Researcher: The target is a putative pre-16S rRNA nuclease from Portibacter.

Target sequence: MGRVIGIDYGAKRCGIAATDILKISINPITVIPPDELIPFLSKYLSVEQVDCLAIGWPTHSDGKETYLTEKIKTFLIKFAKLFPEIEISKVDESFSSSEAKSIIFESGTKKKKRRSKELVDQVSAVLIIKRYLDQL

Starting nanobody, numbered sequentially: QVQLVESGGGLVQVGGSLRLSCVVSGSISDVIFIGWYRQAPGKRREMVADIKWNGRLDYAGSVKGRFTISRDNAKKTSYLQMNNVKPEDTGVYYCRLLDSKLYWGQGTQVTVSS

Predicted starting complex, target first:
């Protein structure tokens, strides 16, 4: 058995979450810039057993490739080359940011903290993993 | 369900040539890359060559100038032309596709003999 890493990839910030080894609990880990993803994942994977990287995929009604999707594709190709044994799965995240804000509001977190971009990114990464697991 | 089937492996003499094929079956929609990886005995899988969504090609340094990757979209097939093969090219060659998720073929054995 191994963990699932979830990534909410953004142009400036990426939210990262992971499961436990049995895939029962999902916990936020951190928020980092995109250029720090590979160094972070290299370190994480050196000490943790991971089965899959689940990555949020932005869906646009026109289906056009955006600057962000090109950055995500570039990252995934590099990740796949560096860690060829780890599975990769795209997860539709069209609602994950809105759902993340709802969860934070319902949690009783103070209003100022509830609007933190980093907290939204972390909860979004958790929801990406949850959606991946629900599709299994 | 997407499946990748490799063919064309076998025994080849040092300095010889071999052409590998990978046929993709099933529904694909937004291919991020298709490519070839290999695994030598006792080593980890490594990239050999790939074709990206924008048509750009990449090669491992060890095969540049000797191997050529190509794609026939109508046949949903990727090719790896292996020229001037060396003993270190011996291994199992895997087709690899990233679309909605990452897919692997079952592999085809290439053995380079002197």
């Amino acid at each position: 058995m191994g963990r699932v890493i979830g990534i909410d990839y953004g142009a400036k910030r990426c939210g990262i979450a992971a499961t436990d080894i049995l895939k029962i609990s999902i916990n936020p880990i951190t928020v980092i810039p995109p250029d720090e993803l590979i160094p972070f994942l290299s370190k994480y994977l050196s000490v943790e057993q991971v089965d899959c990287l689940a990555i949020g995929w932005p869906t646009h009604s026109d289906g056009k490739e955006t600057y962000l999707t090109e950055k995500i594709k570039t990252f995934l190709i590099k990740f796949a080359k560096l860690f060829p044994e780890i599975e990769i799965s795209k997860v539709d995240e069209s609602f994950s940011s809105s759902e993340a804000k709802s969860i934070i509001f319902e949690s009783g977190t103070k209003k100022k903290k509830r609007r933190s971009k980093e907290l939204v990114d972390q909860v979004s990464a958790v929801l990406i993993i949850k959606r991946y697991l629900d599709q299994l | 369900q997407v499946q990748l089937v490799e063919s064309g492996g076998g025994l080849v003499q040092v300095g010889g040539s071999l052409r590998l094929s990978c046929v993709v079956s099933g529904s694909i929609s937004d291919v991020i890359f298709i490519g070839w990886y290999r695994q030598a005995p006792g080593k980890r899988r490594e990239m050999v060559a790939d074709i990206k969504w924008n048509g750009r090609l990449d090669y491992a340094g060890s095969v540049k100038g000797r191997f050529t990757i190509s794609r026939d979209n109508a046949k949903k097939t990727s090719y790896l032309q292996m020229n001037n093969v060396k003993p270190e090219d011996t291994g199992v060659y895997y087709c690899r596709l990233l679309d909605s998720k990452l897919y692997w073929g079952q592999g085809t054995q290439v053995t380079v003999s002197s």

Modeller: Every structure and outcome here is computed, so the verdicts reflect predictions and not measured affinities.

Researcher: In CDR1, D30 forms salt bridges with target K73 and K90. What does D30->Y do?

Modeller: Predicted binding is far weaker, and no reliable pose emerges. Tyrosine removes the negative charge and adds bulk, either of which could be costly beside these lysines.

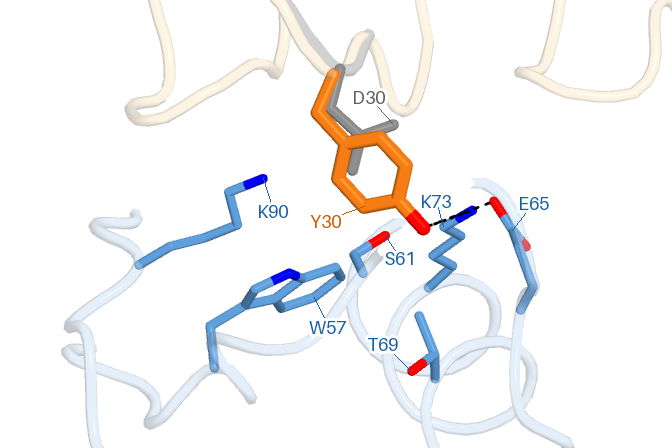
D30->Y near target K73 and K90, with the old side chain gray, the new one orange and target residues blue. Throughout, dashed lines are the polar contacts of just the one model drawn; some don't hold up in repeat predictions, and the text doesn't count them.

Researcher: F33, also in CDR1, rests against I77 and A80 on a target helix. What about F33->P?

Modeller: It is predicted to be very damaging, leaving the complex uncertain. Proline gives up the aromatic ring and constrains the backbone, probably disrupting this hydrophobic contact.

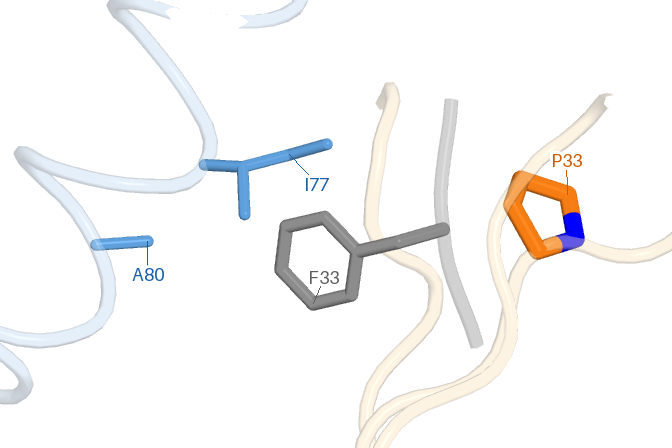
F33->P overlaid on the earlier pose, with target I77 and A80.

Researcher: And F33->Y, keeping a ring beside the same residues?

Modeller: That design scores below the starting nanobody. Tyrosine still meets target I77 but loses A80, suggesting that the added hydroxyl fits poorly here.

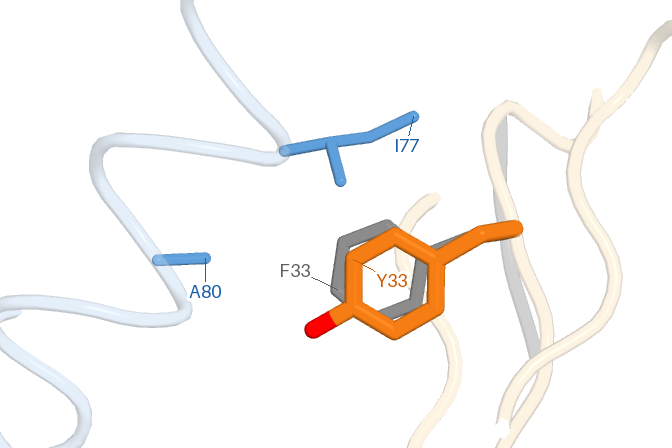
F33->Y beside target I77 and A80.

Researcher: In CDR3, L102 lies against target strand residue I88, and their backbones hydrogen-bond. How does L102->K fare?

Modeller: Predicted binding weakens sharply, with no trustworthy placement of the nanobody. A long, charged side chain may be hard to accommodate where the backbones pair.

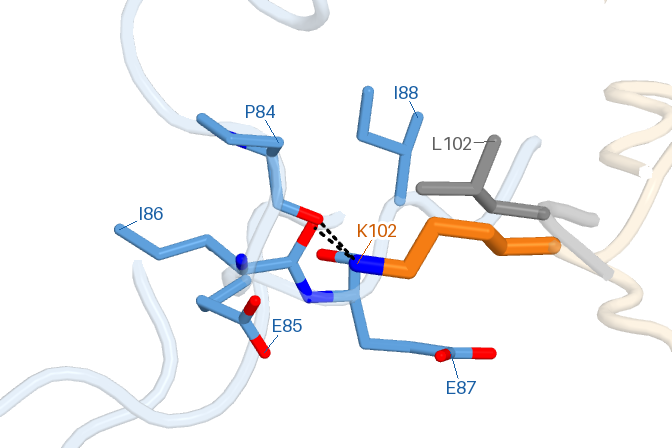
L102->K near target I86, E87 and I88.

Researcher: Back at the phenylalanine facing target I77 and A80, what does F33->W give?

Modeller: It is predicted to impair binding severely, and the model cannot settle on a complex. Proline, tyrosine and tryptophan all fall short, so the site seems to suit phenylalanine's particular size and nonpolar ring.

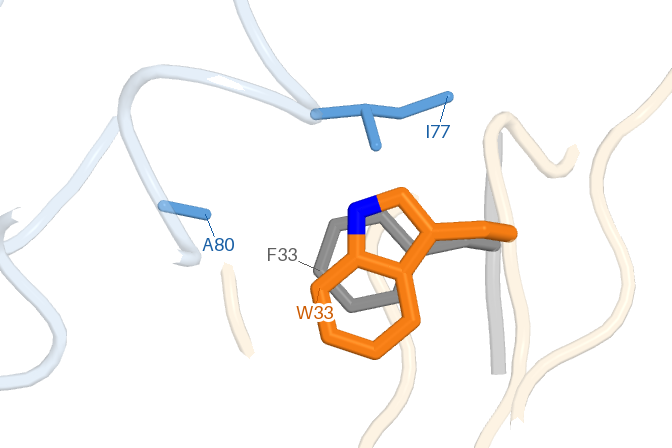
F33->W beside target I77 and A80.

Researcher: K52 in CDR2 touches target I77 and sits near the positive charge of target K81. What happens with K52->D?

Modeller: Predicted binding is stronger, making this the incumbent, our best design so far. Aspartate only grazes I77, while binder Y37 gains a hydrogen bond to the backbone of target A80 and binder W53 reaches target T74. Relief of repulsion with K81 is the likely benefit, since no new salt bridge appears.

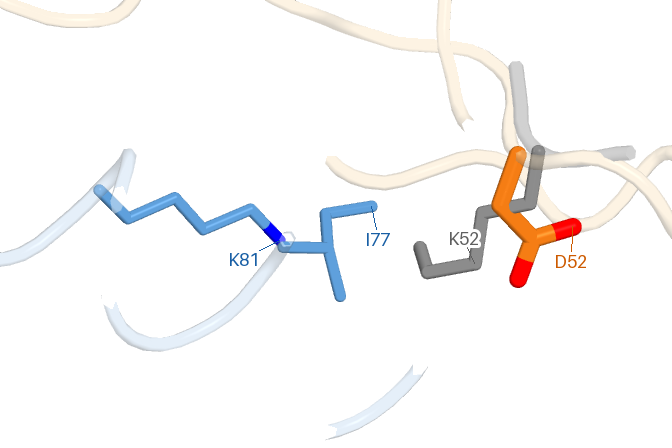
K52->D near target I77 and K81.

Researcher: W53 in CDR2 now contacts target E70, K73 and T74, hydrogen-bonding to E70. S100 in CDR3 pairs its backbone with target K90. What about W53->F + S100->N?

Modeller: The pair is predicted to be advantageous, and both mutations carry forward. F53 lies against target E70, K73 and I77 without the hydrogen bond, while N100 keeps the backbone pairing. Binder D52 settles against I77, though L102 loses its packing with target I88. The smaller ring may fit the helix better, but neither mutation can take the credit alone.

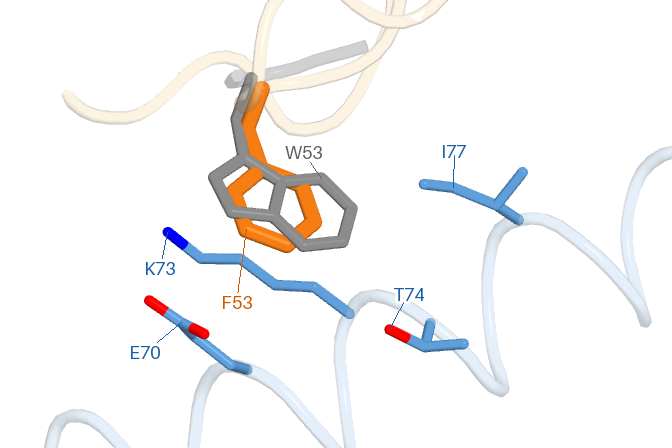
W53->F with target E70, K73, T74 and I77.

Researcher: That leaves L102 with its backbone bond to target I88. How does L102->T compare?

Modeller: It is predicted to strengthen binding and joins the incumbent. Threonine keeps that bond, adds a hydrogen bond to I88's backbone and touches target E87. In the framework, W104 hydrogen-bonds to E87 and R44 forms a salt bridge with target E85, although CDR3's R96 loses target P84. A short side chain with a hydroxyl probably suits the strand's exposed edge, which lysine's long arm did not.

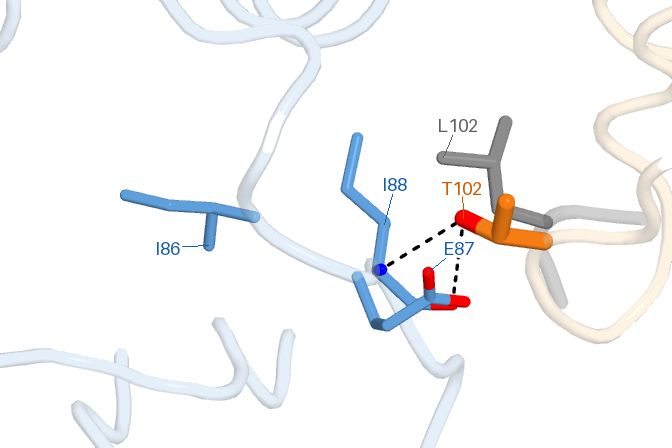
L102->T beside target I86, E87 and I88.

Researcher: I32 in CDR1 nestles among target W57, K73, I77 and K90. What does I32->R do?

Modeller: The design scores far below the incumbent and has no dependable pose. Arginine would bring bulk and positive charge into a partly hydrophobic site flanked by lysines, a plausible cause.

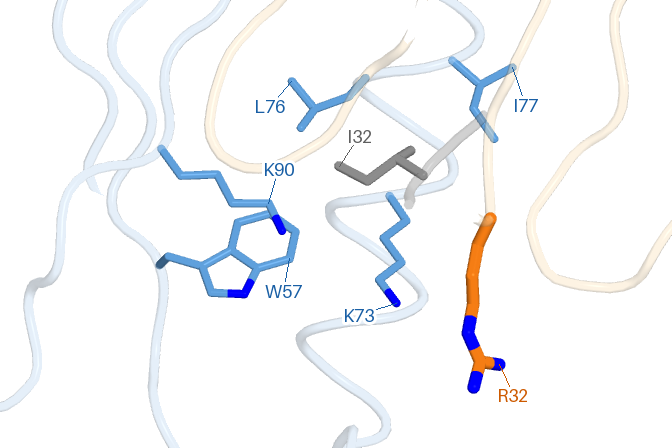
I32->R overlaid on the earlier pose, with target W57, K73, I77 and K90.

Researcher: In CDR3, K101 touches target S89, while T102 contacts E87 and bonds to I88. What about K101->M + T102->M?

Modeller: Predicted binding is much weaker. M101 still touches S89, and M102 keeps the backbone pairing and leans against I88. However, threonine's extra hydrogen bond disappears, as does binder W104's bond to E87, while binder R96 regains its bond to target P84. Those polar losses may matter, though K101->M could also contribute.

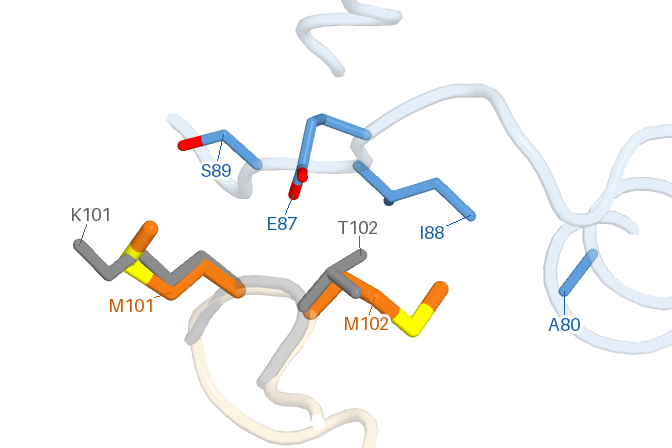
K101->M + T102->M with target E87, I88 and S89.

Researcher: D52 contacts target I77, and L98 in CDR3 sits against target L76 and I88. How does D52->H + L98->I do?

Modeller: Together they are predicted to impair binding. H52 retains I77, but I98 keeps only I88. Binder I32 picks up L76, while binder D50 loses its salt bridge to target K81 and W104 its bond to E87. Either the lost negative charge or the altered branching could be responsible.

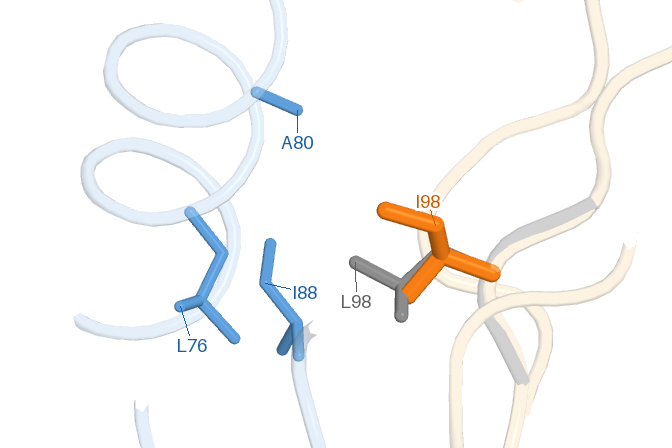
L98->I with target L76, A80 and I88.

Researcher: Returning to I32, among target W57, K73, I77 and K90, what about I32->V?

Modeller: It is predicted to be tolerated, scoring about level, so the incumbent keeps isoleucine. Valine holds K73 and I77 but loses W57 and K90. A compact hydrophobic side chain apparently suffices.

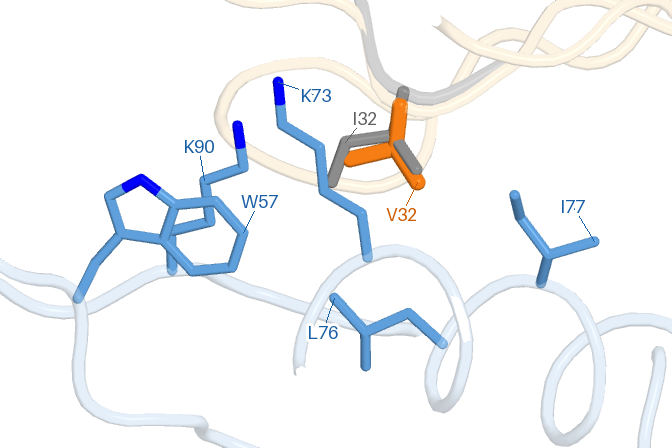
I32->V among target W57, K73, I77 and K90.

Researcher: F53 lies against target E70, K73 and I77, and L98 against L76 and I88. What follows from F53->W + L98->I?

Modeller: Predicted binding drops steeply. Tryptophan keeps the helix contacts and adds target T74, whereas I98 loses L76 and merely brushes target A80 and I88. Looser packing at 98 is a plausible cause, but isoleucine never appears there as a lone mutation, and the larger ring may share the blame.

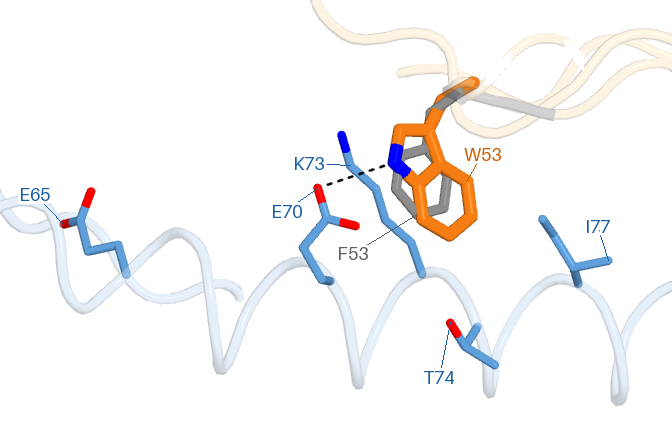
F53->W with target E70, K73, T74 and I77.

Researcher: And F53->T alone, replacing the ring beside target E70, K73 and I77?

Modeller: This scores below the incumbent. Threonine makes no lasting contact, and the binder also loses D50's salt bridge to target K81 and D52's contact with I77. It seems too short to reach the helix, which may loosen CDR2 more widely.

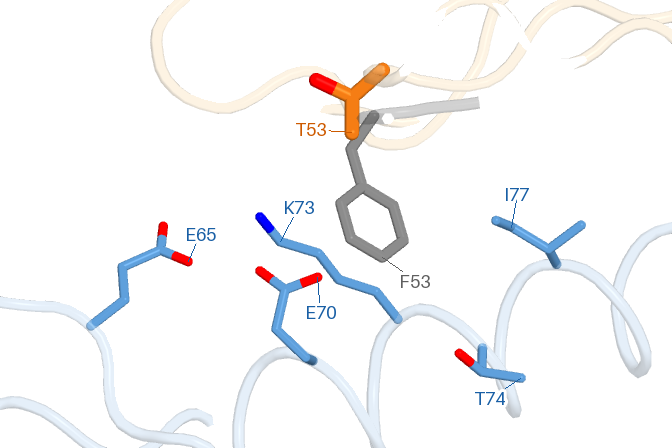
F53->T near target E70, K73 and I77.

Researcher: L98 touches target L76 and I88, and the backbone of its neighbour D99 hydrogen-bonds to target K90. What about L98->A + D99->N?

Modeller: The combination is predicted to weaken binding. A98 has no persistent contact, and N99 only skims K90. Binder D30 loses its salt bridges to target K73 and K90, and I32 loses target W57. Binder R96 bonds to target P84 again and T102 leans on I88, apparently without compensating. Lost hydrophobic bulk and lost charge are both possible causes.

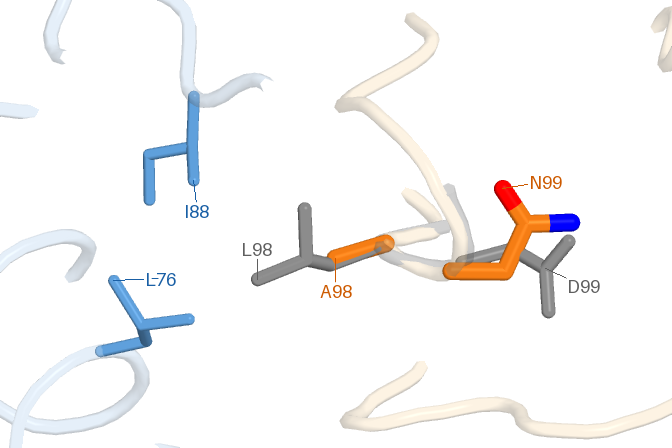
L98->A + D99->N with target L76 and I88.

Researcher: Which design is best overall, and what does this target want?

Modeller: The best carries K52->D + W53->F + S100->N + L102->T. Its predicted binding is far stronger than the starting nanobody's, with a confidently modelled interface.

Final sequence: QVQLVESGGGLVQVGGSLRLSCVVSGSISDVIFIGWYRQAPGKRREMVADIDFNGRLDYAGSVKGRFTISRDNAKKTSYLQMNNVKPEDTGVYYCRLLDNKTYWGQGTQVTVSS

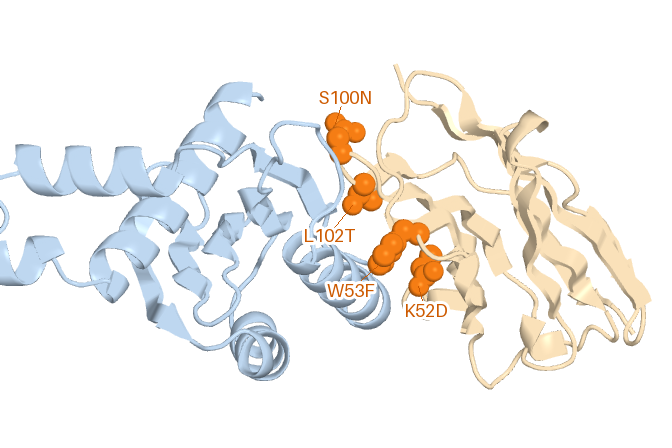
The final complex, with the target pale blue, the binder pale orange and side chains that differ from the start as orange spheres.

Modeller: The predictions favor hydrophobic coverage of the target helix around I77: isoleucine or valine at binder position 32, phenylalanine at 33 and an aromatic ring at 53. Leucine at 98 spans target L76 and I88, although the evidence for keeping it comes from paired mutations.

Around that core, they favor acidic binder residues near the target's lysines, with D30 facing K73 and K90, and D50, D52 and D58 near K81. CDR3 pairs its backbone with the target strand at I88 and K90, where a small hydrogen-bonding threonine does best among the residues tried at 102.

The changes to avoid, by these predictions, are positive charge at 32 or 52, tyrosine at 30, proline or larger rings at 33, a short side chain at 53, and lysine or possibly methionine at 102.